The surface covered by the binder, a nanobody, was a patch of helices and neighbouring loops on the Fe/B12 periplasmic-binding domain-containing protein from Fusobacterium. Most of it came from one helix near the target's C-terminal end, which offered isoleucines for packing and acidic residues for charge pairing. The loop that follows this helix and a short stretch much earlier in the chain completed the patch. The structures described here were modelled and the binding outcomes predicted from them; nothing was measured.

Target sequence: MRVLLYTSFETTSGKKTTFDDMLQQIGAVNVASEMGISGSKRINRESVIDANPDILIIPIWKSYNTKEESAKKIFQDPGLQTVKAVQKKQVYFLPYRKLTPTSQYMIDGIEALAEVIYQK

Starting binder sequence: QVQLVESGGGLVQAGGSLRLSCTASGRTSSIIIMAWFRQAPGKERDRVSAISSSGRSTWYHDSVKGRFTISRDNAKNTVYLQMNSLKPEDTAVYYCAALVLDRSAKRTLYRYWGQGTQVTVSS

Co-folded model of the target and the binder:
Amino acid sequence: MRVLLYTSFETTSGKKTTFDDMLQQIGAVNVASEMGISGSKRINRESVIDANPDILIIPIWKSYNTKEESAKKIFQDPGLQTVKAVQKKQVYFLPYRKLTPTSQYMIDGIEALAEVIYQK
Amino acid sequence: QVQLVESGGGLVQAGGSLRLSCTASGRTSSIIIMAWFRQAPGKERDRVSAISSSGRSTWYHDSVKGRFTISRDNAKNTVYLQMNSLKPEDTAVYYCAALVLDRSAKRTLYRYWGQGTQVTVSS
Repeated sequence: MRVLLYTSFETTSGKKTTFDDMLQQIGAVNVASEMGISGSKRINRESVIDANPDILIIPIWKSYNTKEESAKKIFQDPGLQTVKAVQKKQVYFLPYRKLTPTSQYMIDGIEALAEVIYQK
Repeated sequence: QVQLVESGGGLVQAGGSLRLSCTASGRTSSIIIMAWFRQAPGKERDRVSAISSSGRSTWYHDSVKGRFTISRDNAKNTVYLQMNSLKPEDTAVYYCAALVLDRSAKRTLYRYWGQGTQVTVSS
């Protein structure tokens, strides 16, 4: 499973992030790490298309974006219609705190990711 | 196919201690989280504590923080729950559960469960 985190600020999380550590623990491939990205970096739409992930993970911040607005932005973007995750509706919206948890919340983050990646 | 066997339950006075053990066998390399759940009569089953297979990540329910400690012995495929300062409210059947990387599993997050061990805390 090739997984890409794609924020509403057009950033992703690669090597040396808690998101990357969680993906390693569940045996999923972090596309941002494959692309050589370390930390939190900007990623443009063309790079998302070229990477062609199996799964998109979209963080939700209560004060910045809604699931409904984020879903519209992804599924109604004509450029993204070629992306495997979009075509197969493998686009998941998770609270940001579960995607970059502090140490006491890592288990909750791993559970949330495992649920969307492996249990569906 | 993972089998989980709990032990260590029993009757204890309030303020006392117990240590639960959960030993995994079978395809243990597929386990990514081992967790303890508990269920009191008439209540839903709640996660009490969890530990990642690496041991790097642990979690505790707020009601047990500072009193319970989860640990693992990888050589024995065993997870422990050290329960200190026990209260009557901790009385429940305690279940060990495993979250595994198994795409053929049913849709429940924790695929494998032990039979449970009774913990009773008297006042």

Residues were numbered sequentially along each chain as shown, not by an antibody scheme. In the starting model, the binder's CDR2 lay over the target's Ile107, with Ala50, Ser57 and Trp59 all packed there, while Arg56 formed a salt bridge with the target's Asp21. The binder's framework residue Arg47 paired with Asp108 and Glu111. From CDR1, Ile32 met Ile26, and Ile33 met Ile107 and Ile110. CDR3 ran along the end of the helix: Leu101 packed against Ile26 and Tyr118, Arg103 against Met1 and Tyr118, Leu109 against Glu111 and Glu115, and Tyr110 both packed against and hydrogen-bonded to Glu111. Each candidate below was built on the running best at that point.

The first candidate combined Ser57Tyr in CDR2 with Asp102Glu in CDR3. Ser57 packed against the target's Ile107, and Asp102 had no steady contact. With both substitutions in place, the binder was predicted to outperform the running best, and they were carried forward. Tyr57 kept Ile107, reached Met106 and Asp21, and hydrogen-bonded to Asp21; Glu102 only grazed Tyr118. The larger, aromatic side chain at 57 probably helped by covering more surface, although the pair was not tested apart.

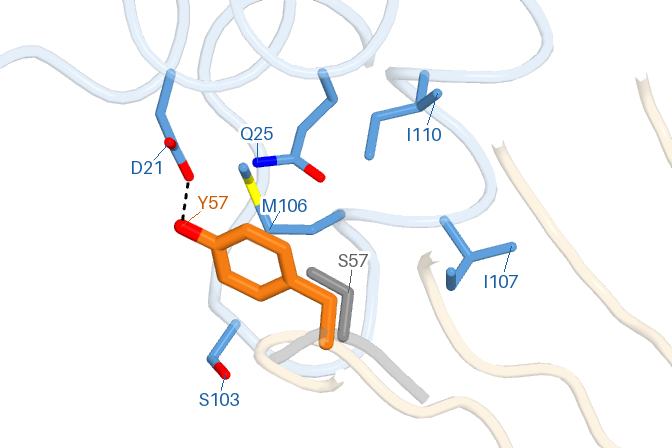
Ser57Tyr in close-up, old side chain gray and new one orange, with the target's Asp21, Met106 and Ile107 among the residues in blue. Only one of the repeated predictions is pictured each time, with dashes for its possible hydrogen bonds; some don't hold up in repeat predictions, and the text doesn't count them.

The next candidate carried Ser54Gly and Thr58Asn in CDR2 and Ser104Gly in CDR3. Ser54 hydrogen-bonded to the target's Gln25, Thr58 lightly touched Ser103 and Ile107, and Ser104 lightly touched Tyr118 and Gln119. As a result of the three substitutions, predicted affinity toward the target was neither gained nor lost, and the running best stayed as it was. Gly54 gave up the hydrogen bond, Asn58 kept the same light contacts, and Gly104 kept only Tyr118. The small side chains at 54 and 104 had probably contributed little, though opposing effects could have cancelled.

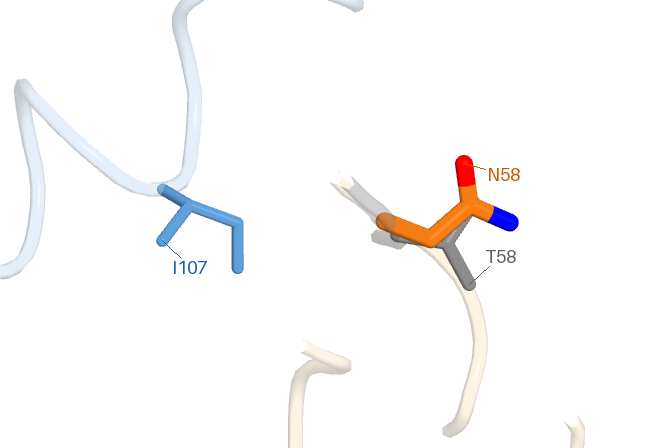
Thr58Asn in close-up, with the target's Ile107.

Ala105Ser and Thr108Glu, both in CDR3, were then tried together. Ala105 had no steady contact with the target, and Thr108 had a slight one with Gln119. For this variant, the interface was predicted to bind no differently, so neither substitution was kept. Ser105 still had no steady contact, and Glu108 still only brushed Gln119. Both positions probably sat at the rim, where a change of polarity or charge had little to act on.

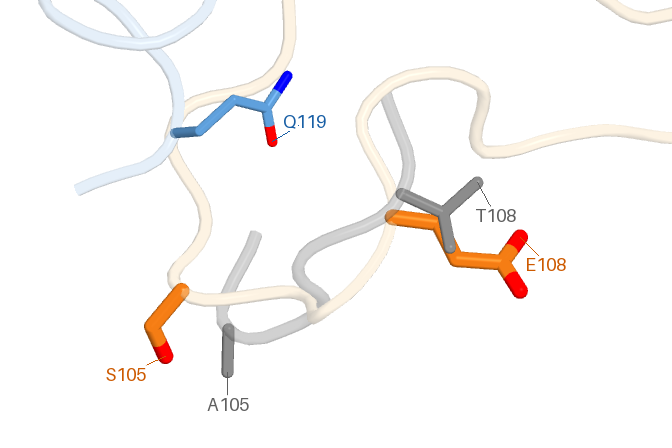
Thr108Glu and Ala105Ser in close-up, with the target's Gln119.

Leu101Lys in CDR3 was tested alone. Leu101 packed against the target's Ile26 and Tyr118. Note re Leu101Lys: it was predicted to improve affinity for the target, and it joined the running best. Lys101 packed against the same two residues, so its own contacts did not explain the gain. Elsewhere, Ile32 now reached Tyr118, Leu99 reached Ala114, and the backbone of Ser104 hydrogen-bonded to that of Tyr118. A positive charge may simply have suited this acidic side of the target.

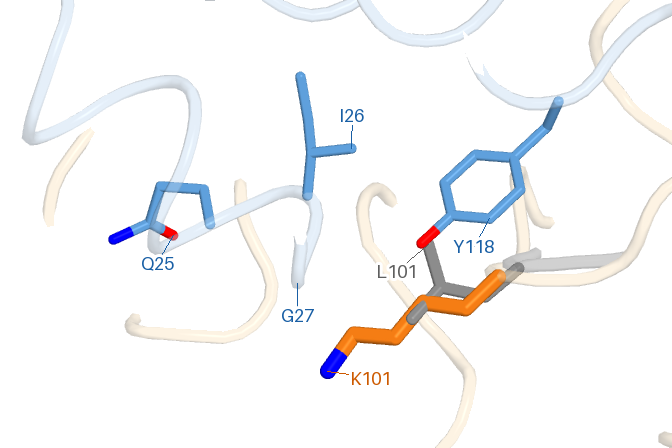
Leu101Lys in close-up, with the target's Ile26 and Tyr118.

Arg107Ile, also in CDR3, was another single substitution. Arg107 made only a marginal contact with the target's Gln119. The binder was altered by this change, but its predicted grip on the target was kept as it was, and Arg107 stayed. Ile107 of the binder had no steady contact at all. The arginine, long and charged as it was, had probably been pointing mostly into solvent.

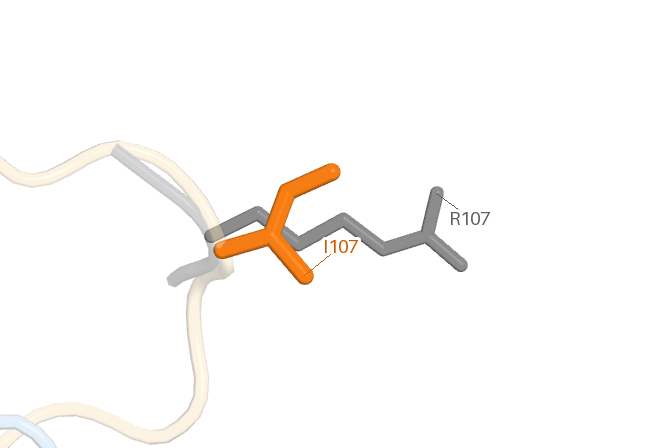
Arg107Ile in close-up, with no target residue close enough to be drawn.

Three substitutions came next: Ile33Phe in CDR1, Ser54Asp in CDR2 and Ser104Tyr in CDR3. Ile33 packed against the target's Ile107 and Ile110, Ser54 hydrogen-bonded to Gln25, and Ser104 met Tyr118 through a backbone hydrogen bond. With all three in place, the binder was predicted to outperform the running best, and they were carried forward. Phe33 kept both isoleucines and added Glu111, while Asp54 kept its bond to Gln25. Tyr104 packed against Glu115, Tyr118 and Gln119, its side chain hydrogen-bonded to the backbone of Glu115, and its own backbone bonded to those of Tyr118 and Lys120. Trp59 also gained a hydrogen bond to Asp108. The added aromatic surface was a likely contributor, but the shares of the three could not be separated.

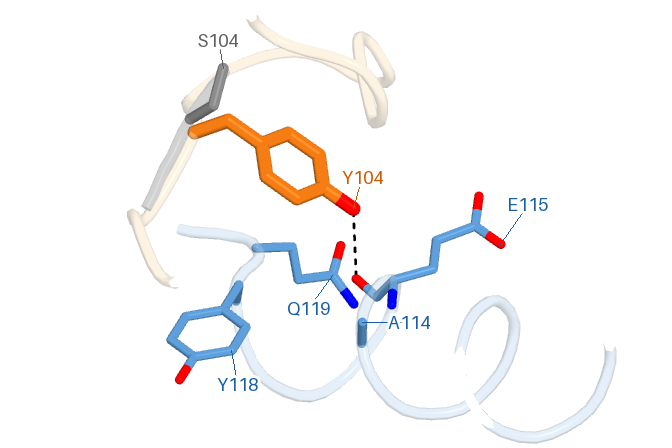
Ser104Tyr in close-up, with the target's Glu115, Tyr118 and Gln119.

Lys101Ser returned to a position already changed once. Lys101 by now packed against the target's Ile26, Gly27 and Tyr118. As a result of the substitution, predicted affinity toward the target was lost, and Lys101 was retained. Ser101 kept only Tyr118; Trp59 lost its bond to Asp108, and Tyr104 its packing on Glu115. Serine was probably too short to span the groups that lysine had reached.

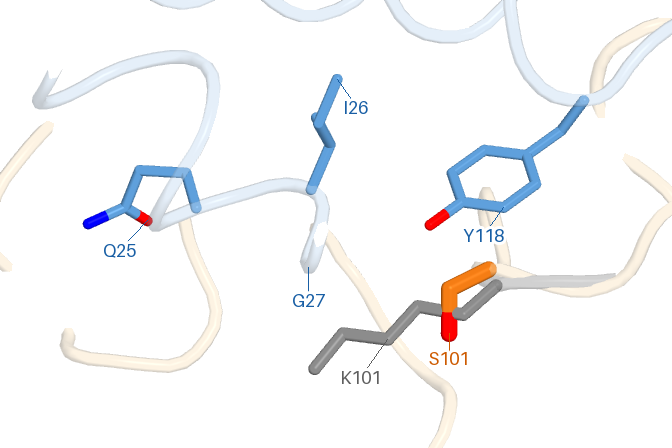
Lys101Ser in close-up, with the target's Ile26, Gly27 and Tyr118.

Another candidate joined Ser52Gly and Thr58Gly in CDR2 to Tyr104Leu in CDR3. Ser52 lightly touched the target's Gln25 and Ile107, Thr58 lightly touched Ser103, Gln104 and Ile107, and Tyr104 held the packing and hydrogen bonds described above. For this variant, the interface was predicted to bind far worse, and none of the three was kept. Leu104 still packed against Glu115, Tyr118 and Gln119, but the bonds to Glu115 and Lys120 were gone, as was that of Trp59 to Asp108. Arg103 gained a bond to the backbone of Ile117. Leucine cannot replace a tyrosine hydroxyl, which may explain part of the loss; the two glycines may explain the rest.

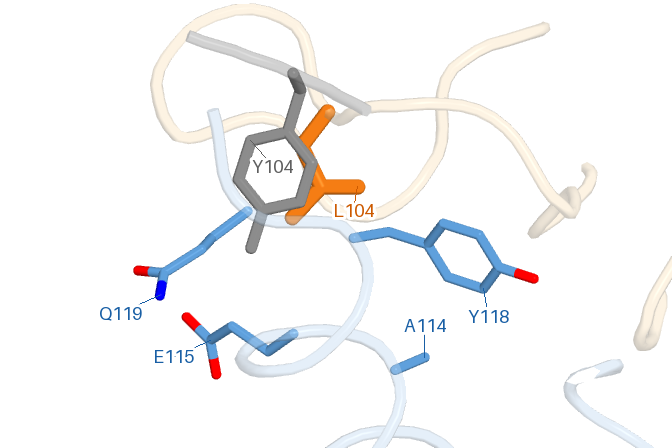
Tyr104Leu in close-up, with the target's Glu115, Tyr118 and Gln119.

Tyr110Ile, at the end of CDR3, was made alone. Tyr110 packed against the target's Glu111 and hydrogen-bonded to it. Note re Tyr110Ile: it was predicted to weaken affinity for the target by a wide margin, and Tyr110 was kept. Ile110 of the binder had no steady contact. The binder's Arg111 took up a salt bridge with Glu111 and Leu109 reached Ala114, but Ile32 lost Tyr118, Phe33 lost Ile110 and Tyr57 lost Ile107. Isoleucine has no polar group to offer Glu111, and the damage spread well beyond that one contact.

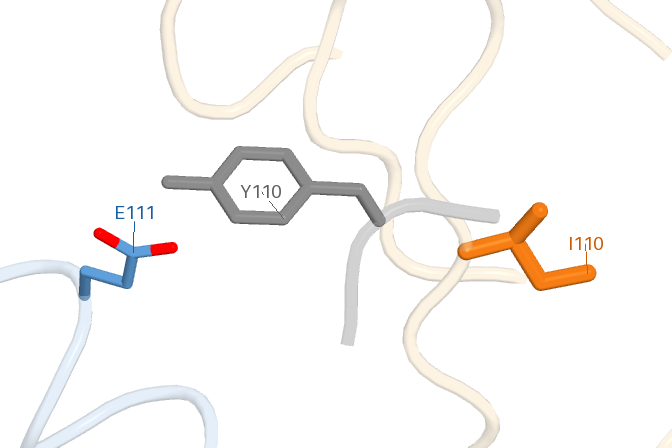
Tyr110Ile in close-up, with the target's Glu111.

Ser52Gln and Trp59His in CDR2 were combined with Ala105Asp in CDR3. Ser52 had light contacts with the target's Gln25 and Ile107, Trp59 packed on Ile107 and hydrogen-bonded to Asp108, and Ala105 just reached Lys120. The binder was altered by all three, and its predicted grip on the target was thereby greatly loosened; the running best stood. Gln52 packed against and hydrogen-bonded to Gln25, but Asp54 lost its bond there and Tyr57 its packing. His59 kept Ile107 without the bond to Asp108, and Asp105 still just reached Lys120. The smaller ring at 59 probably covered less of the greasy patch, though the grouping hid its share.

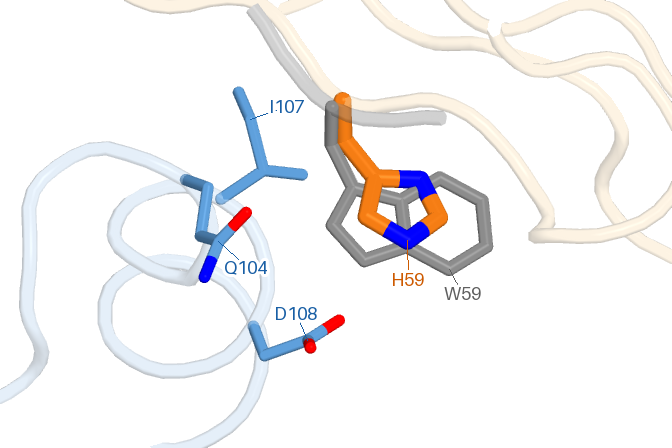
Trp59His in close-up, with the target's Ile107 and Asp108.

Ile51Val and Asp54Asn in CDR2 were tried with Ala105Ile in CDR3. Ile51 grazed the target's Ile107, Asp54 hydrogen-bonded to Gln25, and Ala105 grazed Lys120. With these in place, the binder was predicted to underperform the running best, and they were dropped. All three new residues kept the contacts of the old ones; the only recorded loss was Tyr57's packing on Gln25. The contacts therefore explained little of the result, and no single substitution could be blamed.

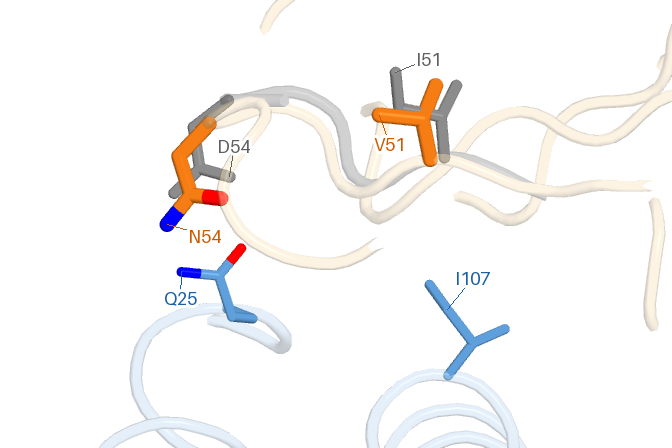
Asp54Asn and Ile51Val in close-up, with the target's Gln25 and Ile107.

Ala105Gln was then tested alone, at a position whose only contact was a light one with the target's Lys120. As a result of it, predicted affinity was neither gained nor lost, and Ala105 stayed. Gln105 touched Lys120 just as lightly. Trp59 lost its hydrogen bond to Asp108 without any predicted penalty, which suggested that this bond was not decisive by itself.

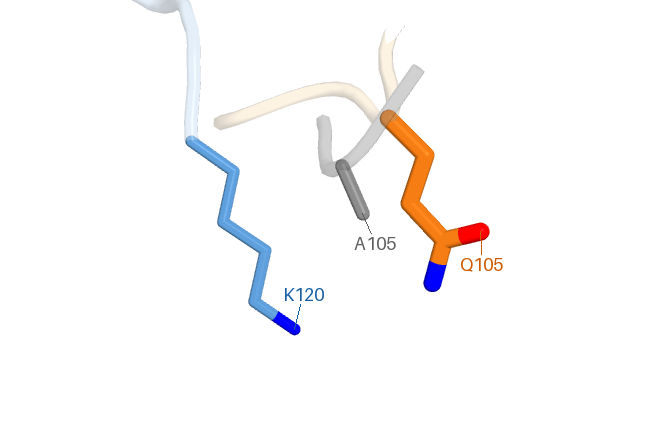
Ala105Gln in close-up, with the target's Lys120.

Arg56Glu in CDR2 was grouped with Lys101Val and Arg103Val in CDR3. Arg56 formed a salt bridge with the target's Asp21, Lys101 packed against Ile26, Gly27 and Tyr118, and Arg103 against Tyr118 and Lys120. For this variant, the interface was predicted to bind far worse, and all three were rejected. Glu56 had no steady contact, Val101 lost Gly27, and Val103 only skimmed Tyr118. Contacts shifted elsewhere too, with Ile32 losing Tyr118 and Ala50 losing Ile107. Placing a negative charge near Asp21 was probably unfavorable, but the three effects were not separated.

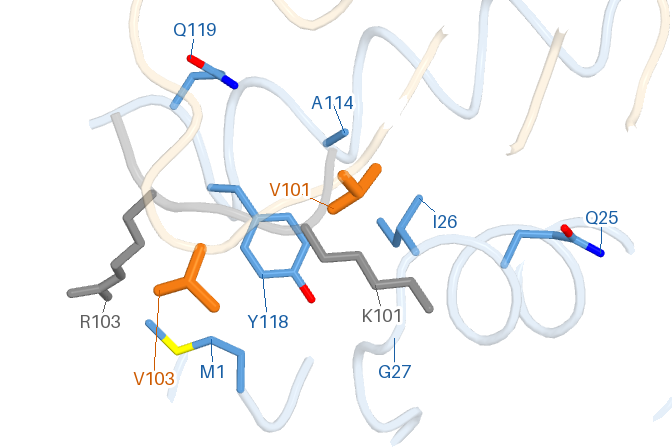
Lys101Val and Arg103Val in close-up, with the target's Ile26, Gly27 and Tyr118.

Tyr110Ala tested the end of CDR3 again, alone. As before, Tyr110 packed against and hydrogen-bonded to the target's Glu111. Note re Tyr110Ala: it, too, was predicted to weaken affinity for the target greatly, and it was not kept. Ala110 had no steady contact. Leu109 gained Ala114 and Tyr118, and the binder's Arg111 paired with Glu111, yet Ile32, Phe33 and Tyr57 each lost a packing partner. Alanine probably left too little side chain to hold this part of the interface.

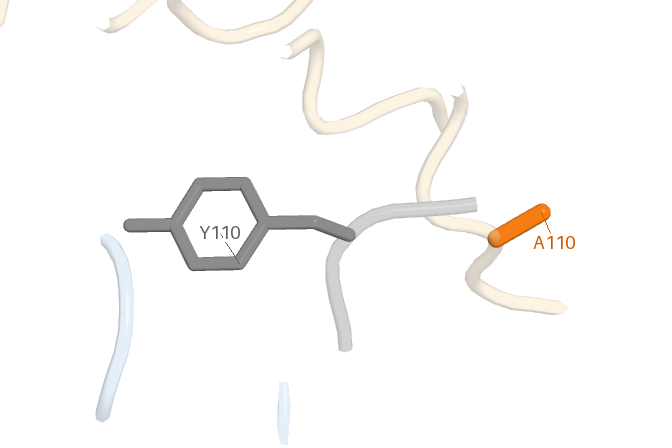
Tyr110Ala in close-up, the old binder laid onto the new pose, with no target residue close enough to be drawn.

Thr58Ser in CDR2 was paired with Tyr104Gly in CDR3. Thr58 had light contacts with the target's Ser103, Gln104 and Ile107; Tyr104 had its packing on Glu115, Tyr118 and Gln119 and its hydrogen bonds. The binder was altered by both, and its predicted grip on the target was thereby loosened, so neither was adopted. Ser58 kept every light contact, whereas Gly104 merely skimmed Tyr118. Arg103 gained a bond to the backbone of Ile117, and Trp59 lost its bond to Asp108. The missing aromatic side chain was the likelier cause, though not an isolated one.

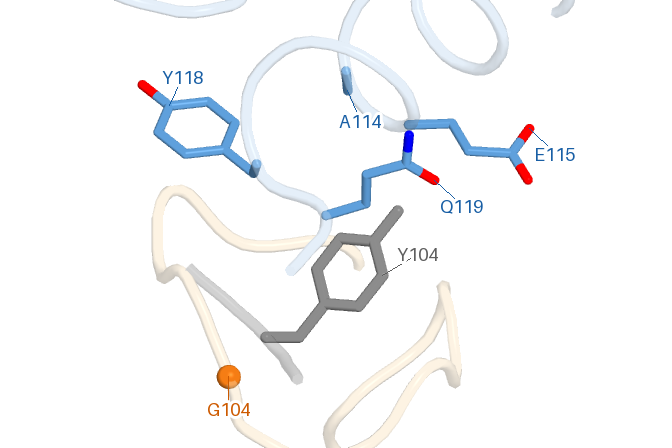
Tyr104Gly in close-up, with the target's Glu115, Tyr118 and Gln119.

The overall best was thus the candidate carrying Ser57Tyr, Asp102Glu, Leu101Lys, Ile33Phe, Ser54Asp and Ser104Tyr, predicted to bind far better than the start.

Final binder sequence: QVQLVESGGGLVQAGGSLRLSCTASGRTSSIIFMAWFRQAPGKERDRVSAISSDGRYTWYHDSVKGRFTISRDNAKNTVYLQMNSLKPEDTAVYYCAALVKERYAKRTLYRYWGQGTQVTVSS

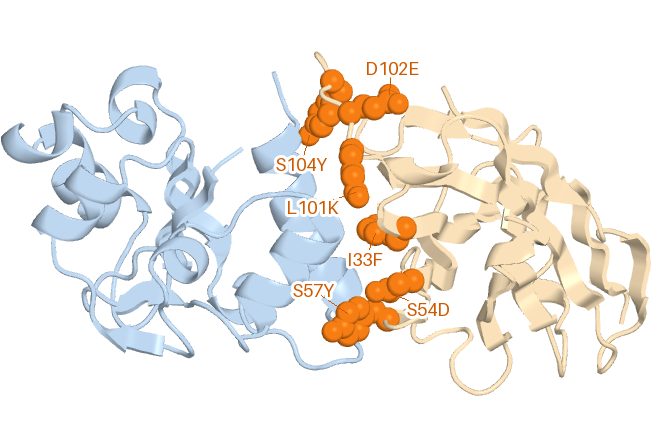
The whole final complex, target pale blue and binder pale orange, with the side chains that differ from the start as orange spheres.

The predictions favored a binder that laid broad, largely aromatic side chains over the target's Ile107 and its C-terminal helix, and that matched the acidic residues nearby. The clearest requirement was Tyr110 against Glu111: isoleucine and alanine, each tested alone, were both predicted to cost a great deal. Position 101 favored lysine, which was predicted to beat leucine and serine in single substitutions; valine failed only as part of a group. Tyrosine at 104 and 57 and phenylalanine at 33 were also favored, but each arrived with other changes. So did the losses on replacing Tyr104, which makes its value likely, not proven.

Arg56 beside Asp21, and Arg47 beside Asp108 and Glu111, suited the acidic surface; Arg47 was never varied, and reversing the charge at 56 was tried only in a group. Trp59 was best left alone, although its bond to Asp108 seemed dispensable. At 54, aspartate belonged to the best design, but its advantage over serine or asparagine was not isolated. Positions 105, 107 and 108 offered little: serine or glutamine at 105, isoleucine at 107 and glutamate at 108 brought no predicted gain. The main things to avoid were shortening the side chains at 101 and 110, stripping the aromatic ring from 104, and placing negative charge opposite Asp21.